The target is a bacterial DUF302 domain-containing protein.

Target sequence: MSVNCNYGFGCSVDFSFEGTIEKIEQLLDKRGFRVHTQLKLHDIVGDDADCSFGRYIILGACNPEFAQQLFKADPNIGLLMPCNIVVYELQSGGCRVMIKDPARIMDMISSPVAIEASINVKALLEEVIEELS

Starting nanobody, numbered sequentially along the chain: QVQLVETGGGLVQAGGSLRLSCAASGNVLYIDIAGWFRQAPGKQRELVAAILSSGTPNYADSVKGRFTISRDNTKGSVYLQMNSLKPEDTAVYYCAAIILDYGGRLRVYWGRGTQVTVSS

In silico complex, binder last:
Amino acid sequence: MSVNCNYGFGCSVDFSFEGTIEKIEQLLDKRGFRVHTQLKLHDIVGDDADCSFGRYIILGACNPEFAQQLFKADPNIGLLMPCNIVVYELQSGGCRVMIKDPARIMDMISSPVAIEASINVKALLEEVIEELS
Amino acid sequence: QVQLVETGGGLVQAGGSLRLSCAASGNVLYIDIAGWFRQAPGKQRELVAAILSSGTPNYADSVKGRFTISRDNTKGSVYLQMNSLKPEDTAVYYCAAIILDYGGRLRVYWGRGTQVTVSS
Repeated sequence: MSVNCNYGFGCSVDFSFEGTIEKIEQLLDKRGFRVHTQLKLHDIVGDDADCSFGRYIILGACNPEFAQQLFKADPNIGLLMPCNIVVYELQSGGCRVMIKDPARIMDMISSPVAIEASINVKALLEEVIEELS
Repeated sequence: QVQLVETGGGLVQAGGSLRLSCAASGNVLYIDIAGWFRQAPGKQRELVAAILSSGTPNYADSVKGRFTISRDNTKGSVYLQMNSLKPEDTAVYYCAAIILDYGGRLRVYWGRGTQVTVSS
């Protein structure tokens, strides 16, 4: 079931938290993306009685081909990388997966190389969500 | 569903001009970013020109000063005016756009492409 917000797109899935992460990594790897960073936000924030979701992880994924293109155009692009993917447990069961929309990066960077890379990255990440859902 | 259709390709002599058109149809609520890519035989597809949601155009160095991108949001159309064409401009030209559809999805769509051939 697809989900959107102003800065991201994604879906909800009926997999376990661990299974969802594993599946995302497989689909990303298929397209040349590797997860290089992760932040288990639930470990940092701790258990809060008012929390509306369970475990929450932020994954940072990169495709080296596109990363090389972007860094050549603007070495400060690292402020807008990696491609952040969030996975969190829903109270209703299953997980939500959301990906930061590369289109928002294009508005901040007026470079033909950055625009080209961002369009291609967005297309690949849309495929990940399509195959996941 | 959303569909992008390119027109205006063809055969032209070096130094000539062509105008490509790309029409978006179907469940199109809003066109965010639109552009033209090209792919010559044996080469990777490359961006030629893009027009951002702000209306700001961006051009590849190889076409800057010769090509002009524009859009008509009322018609849902994107145009590429190509002047002073060179044989190295020979390629299949693809329209691409990031489009918000009626289902609330903001996705990248590609056209089927139109051939541009520049003879010397």

All structures and binding effects described here are inferred by computation, not observed in experiments.

## Position 104

Gly104Ser, in the binder's CDR3, leaves predicted affinity about the same. Glycine and serine both make a backbone hydrogen bond to target Asn4, and the added side chain finds no contact of its own. The starting design remains the parent sequence.

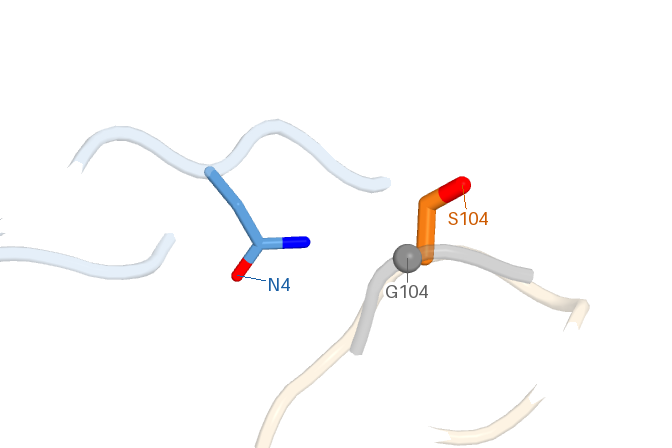
Gly104Ser beside target Asn4, with the old side chain in gray, the new one in orange and target residues in blue. In every panel, a dashed line is a polar contact in that particular model; the description keeps to bonds found in a majority of the models.

## Positions 53, 54, 58 and 105

A variant combining Ser53Pro, Ser54Asn and Asn58Val in CDR2 with Arg105Ser in CDR3 comes out ahead in the prediction. Val58 trades asparagine's hydrogen bond to target Ser110 for packing against Ser110 and Pro112, while still touching Ile115, a largely nonpolar patch that plausibly suits valine. Pro53 gives up a hydrogen bond to target Asp107, position 54 has no steady contact either way, and Ser105 only grazes target Ser2 and Asn4, losing arginine's hydrogen bond to Ser2. No single swap can be credited, and all four enter the parent sequence.

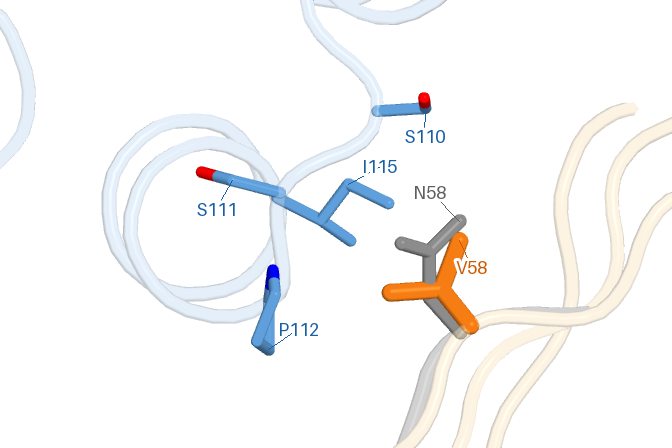
Asn58Val with target Ser110, Ser111, Pro112 and Ile115.

## Positions 59, 98, 104 and 105

With Tyr59Asn, Ile98Asp, Gly104Pro and Ser105Val together, the binder ranks far lower, and the variant is dropped. No reliable complex emerges. In the parent, Ile98 packs against target Lys122 and Gly104 bonds to Asn4 through its backbone, while Tyr59 and Ser105 make only glancing contact. Aspartate may be costly to bury, and proline may distort CDR3, but their effects cannot be separated.

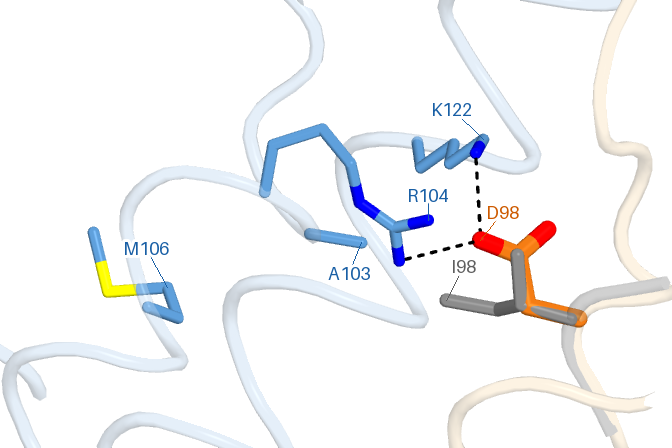
Ile98Asp with target Ala103, Arg104, Met106 and Lys122.

## Position 50

Predicted affinity decreases sharply with Ala50Met in CDR2. The parent's alanine rests against target Ile115, whereas the variant has no dependable binding geometry. There may be too little room for a longer side chain, and alanine stays.

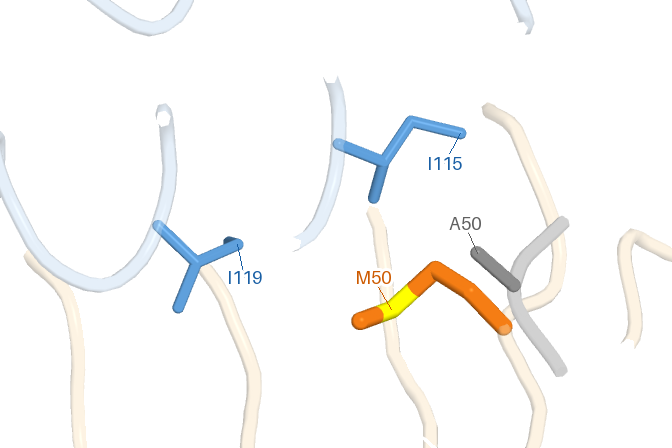
Ala50Met near target Ile115 and Ile119.

## Position 106

Leu106Tyr in CDR3 ranks level with the parent sequence. The backbone hydrogen bond to target Lys122 persists, the ring reaches target Asp101, Ala103 and Arg104, and binder Ile98 meets Met106. Meanwhile, binder Leu47 and Ala50 lose target Ile115, and Val58 loses Ser110. These gains and losses may cancel, and leucine is retained.

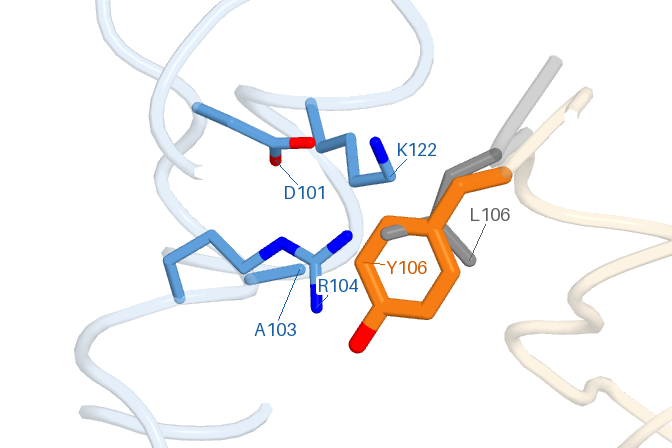
Leu106Tyr with target Asp101, Ala103, Arg104 and Lys122.

## Position 107

The CDR3 swap Arg107Tyr falls far behind in the prediction. Arginine lies against target Glu126 and Glu130 and forms a salt bridge with the latter. Tyrosine cannot supply that positive charge, and its rigid ring may fit poorly, although the variant's placement is too uncertain to tell. Arginine stays.

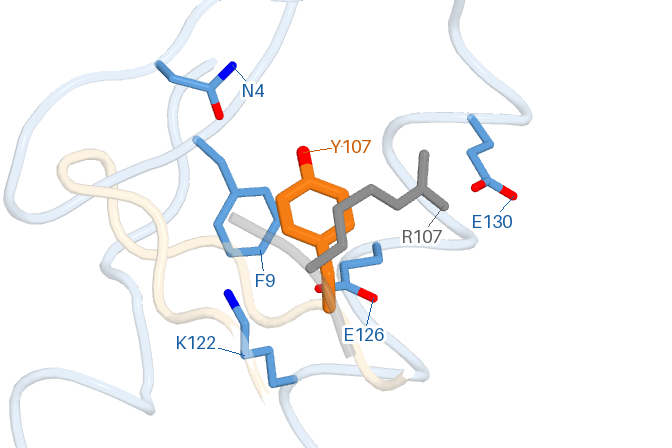
Arg107Tyr laid onto the parent's pose, with target Asn4, Phe9, Lys122, Glu126 and Glu130.

## Position 53

Pro53Ser restores the original CDR2 residue with little change in predicted affinity. Where proline has no steady contact, serine hydrogen-bonds to target Asp107, and packing on target Ile115 passes from binder Ala50 to Leu52. The recovered bond brings no net advantage in this setting, so the parent keeps proline.

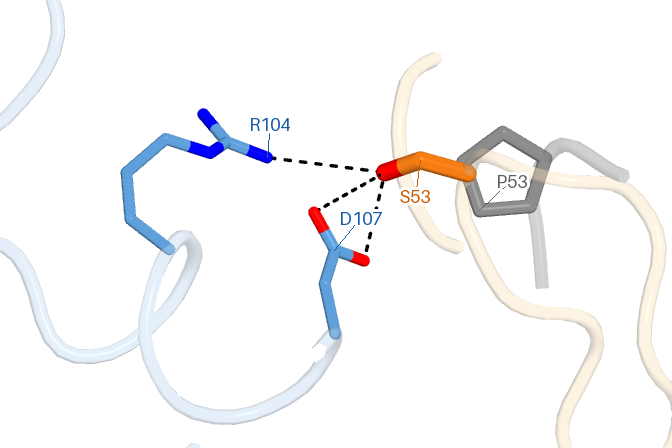
Pro53Ser with target Arg104 and Asp107.

## Position 50 with leucine

Ala50Leu ranks much lower and is discarded. Alanine's contact with target Ile115 gives way to a complex that cannot be modelled with confidence. Leucine and methionine are both hydrophobic, so their shared outcome suggests that size is the limit here.

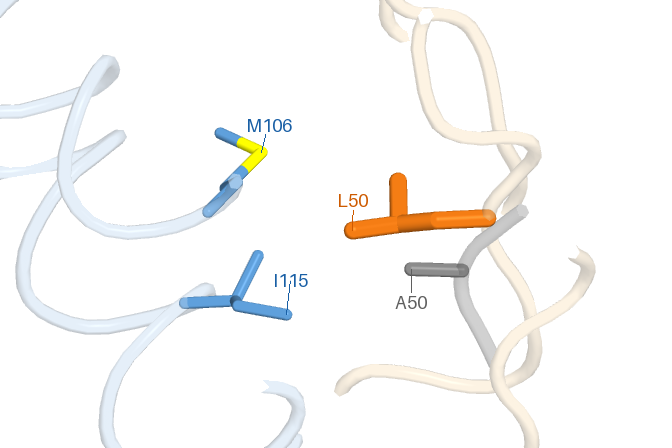
Ala50Leu near target Met106 and Ile115.

## Position 32

Predicted affinity increases greatly with Asp32Tyr in CDR1. Aspartate's salt bridge to target Arg104 is replaced by tyrosine packing on Ala103. Binder Ile33 also reaches Ala103, Pro53 settles against Asp107, and Leu52 takes over from Ala50 on Ile115. Binder Val58 loses target Ser110, and Gly104 loses its bond to Asn4.

An exposed salt bridge competes with water and often contributes little, so covering the helix surface with a ring may be worth more. Tyr32 joins the parent sequence.

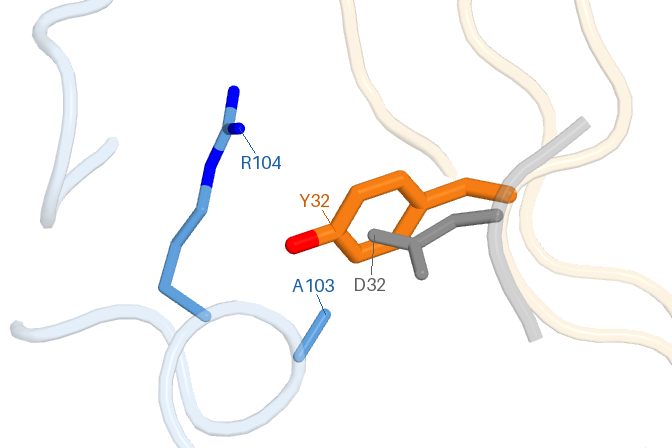
Asp32Tyr with target Ala103 and Arg104.

## Positions 59, 98, 107 and 108

The combination of Tyr59Asp, Ile98Leu, Arg107Ala and Val108Ala comes out far behind in the prediction and is set aside. It yields no trustworthy pose. In the parent, Tyr59 merely brushes target Pro112, but Ile98 packs on Ala103 and Lys122, Arg107 pairs with Glu130, and Val108 lies against Lys122, Ala123 and Glu126. Altering these CDR3 side chains together probably weakens the hold on that helix, though no one swap can be blamed.

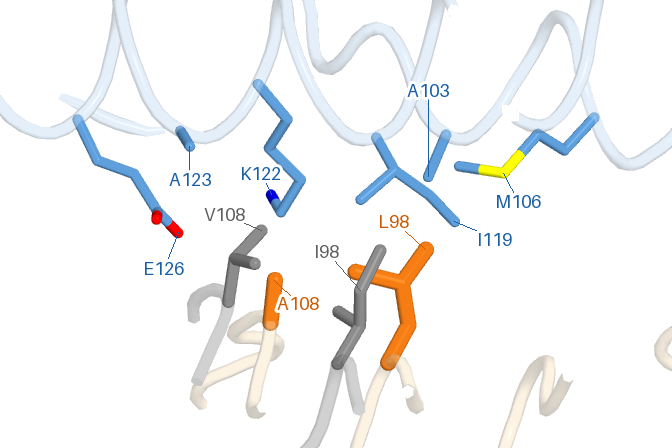
Ile98Leu and Val108Ala with target Ala103, Met106, Ile119, Lys122, Ala123 and Glu126.

## Position 107 with alanine

For Arg107Ala alone, predicted affinity is lower. Alanine only skims target Lys122 and Glu126, the salt bridge to Glu130 disappears, and binder Asn54 loses a hydrogen bond to target Asp107. Both alanine and tyrosine trail arginine, which suggests that this acidic patch favors a long, positive side chain. The milder loss here also implies that Arg107Ala is only part of the preceding variant's decline. The parent keeps arginine.

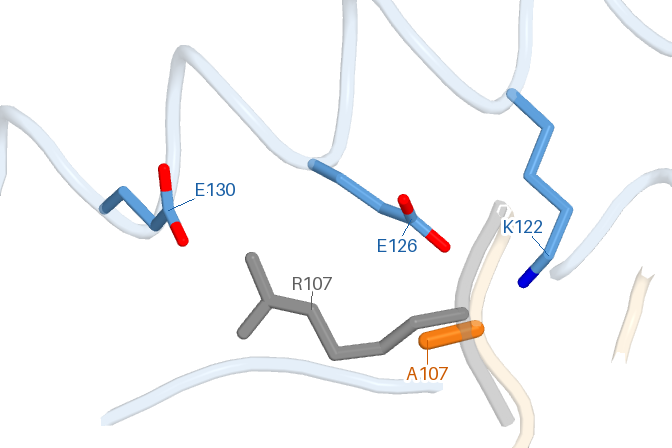
Arg107Ala with target Lys122, Glu126 and Glu130.

## Position 52

Leu52Lys in CDR2 ranks higher and is carried forward. Like leucine, lysine packs on target Ile115, but it also lies against Asp107 and hydrogen-bonds to the backbone of Asp107 and Ile109. The likely advantage is its dual character: a hydrocarbon stem preserves nonpolar contact, while an amino tip can engage carbonyl oxygens near the end of the target helix.

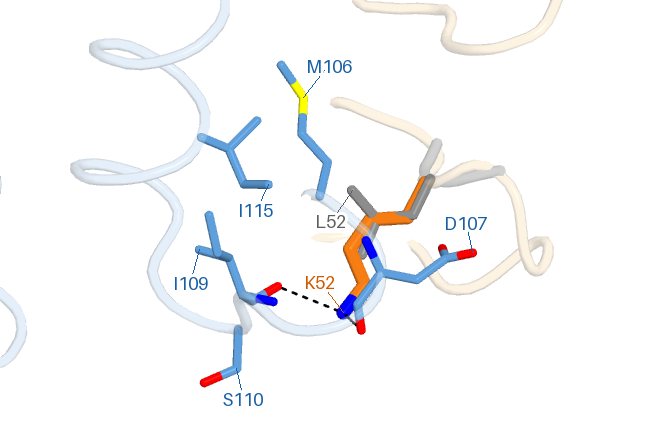
Leu52Lys with target Met106, Asp107, Ile109, Ser110 and Ile115.

## Position 108

With Val108Arg in CDR3, predicted affinity is much lower. Valine nestles against target Lys122, Ala123 and Glu126 and makes a backbone hydrogen bond to Glu126, while the arginine variant finds no convincing pose. Despite the nearby glutamate, the site probably needs a compact nonpolar group, and arginine's charge could be repelled by Lys122. Valine remains.

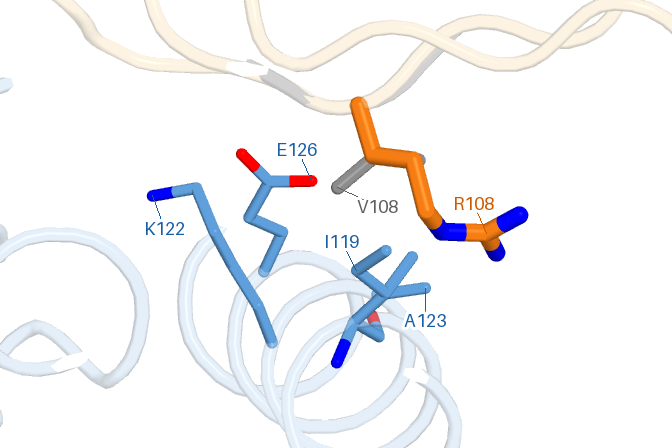
Val108Arg with target Ile119, Lys122, Ala123 and Glu126.

## Position 53 in a changed background

Pro53Ser, now made alongside Tyr32 and Lys52, ranks far lower. Proline packs on target Asp107 in this parent, but serine scarcely reaches it. Binder Asn54 loses its hydrogen bonds to Asp107, and Lys52 leaves Ile115. New hydrogen bonds from binder Tyr32 to target Ala103 and Asp107, and packing of Ile98 on Met106, evidently do not compensate.

The same swap was neutral earlier, so proline's value seems to depend on its neighbors, perhaps because its rigidity now holds Lys52 and Asn54 in place. Proline is kept.

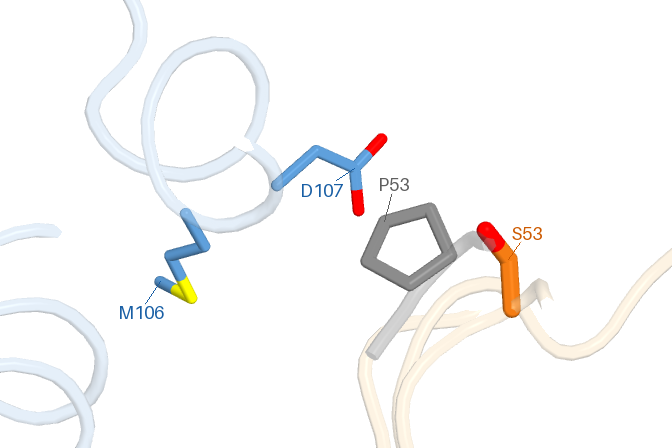
Pro53Ser with target Met106 and Asp107.

## Position 33

Ile33Val in CDR1 comes out ahead in the prediction and enters the parent sequence. Valine still packs on target Met106, which binder Ile98 now touches too, although Lys52 loses its bond to the Asp107 backbone. Trimming a methyl group may let the binder fit more closely around the methionine.

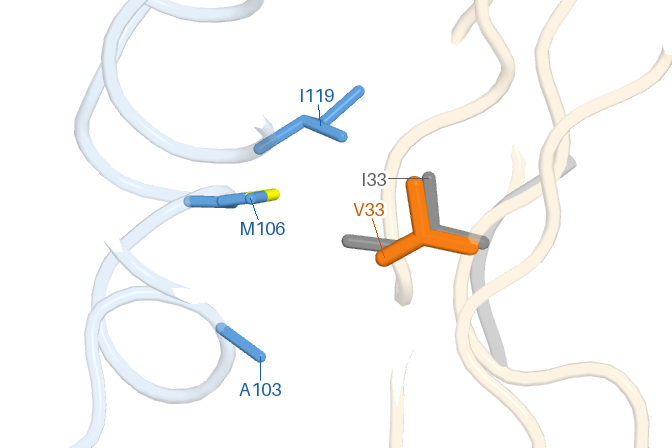
Ile33Val with target Ala103, Met106 and Ile119.

## Positions 33, 52, 54 and 101

Predicted affinity decreases steeply when Val33Thr, Lys52Leu, Asn54Ser and Asp101His are combined. Thr33 hardly contacts target Met106, and Leu52 keeps Ile115 but cannot bond to the Ile109 backbone. Ser54 retains the hydrogen bonds to target Asp107 without asparagine's packing, and binder position 101 has no steady contact before or after. Elsewhere, binder Gly104 gains a backbone bond to target Arg104 and Arg107 a salt bridge to Glu126, while Ser105 loses its bond to Asn4.

The earlier comparison at position 52 makes Lys52Leu a likely contributor, and polar threonine may suit Met106 poorly, but their shares are unresolved. The variant is not kept.

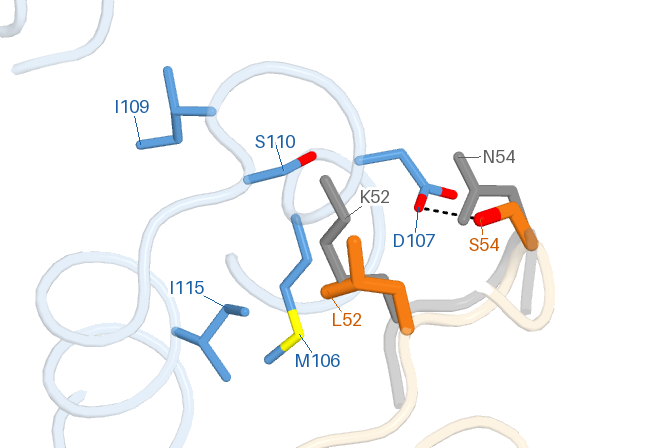
Lys52Leu and Asn54Ser with target Met106, Asp107, Ile109, Ser110 and Ile115.

## What the target favors

The best design overall carries Asp32Tyr, Ile33Val, Leu52Lys, Ser53Pro, Ser54Asn, Asn58Val and Arg105Ser. It ranks far higher than the starting nanobody, and its interface is predicted with confidence.

Final sequence: QVQLVETGGGLVQAGGSLRLSCAASGNVLYIYVAGWFRQAPGKQRELVAAIKPNGTPVYADSVKGRFTISRDNTKGSVYLQMNSLKPEDTAVYYCAAIILDYGGSLRVYWGRGTQVTVSS

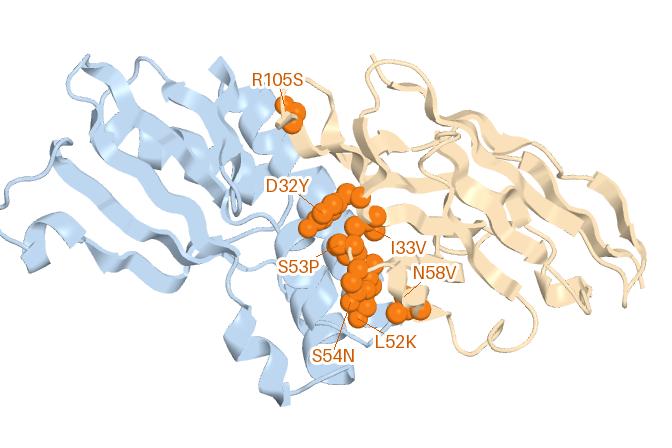
The whole final complex, with the target in pale blue, the binder in pale orange and the side chains that differ from the start as orange spheres.

The predictions favor close, largely nonpolar packing on the target's helices. Binder Tyr32 supplies an aromatic ring over target Ala103, while compact Val33 and Ile98 meet Met106. Binder Val58 covers Pro112 and Ile115, and Val108 fits against Lys122, Ala123 and Glu126. Framework residues Phe37, Leu47 and Trp110, never varied here, pack along the target stretch from Pro112 to Ile119.

Polar groups are favored where they have specific partners. Binder Lys52 reaches the target's Ile109 backbone, Asn54 bonds to Asp107 with apparent support from Pro53, and Arg107 brings a positive charge to Glu130. Binder positions 106 and 108 add backbone hydrogen bonds, and position 106 accepts either leucine or tyrosine.

The predictions argue against bulky side chains at binder position 50, arginine at 108, removing the charge at 107, and replacing Pro53 with serine once Tyr32 and Lys52 are present.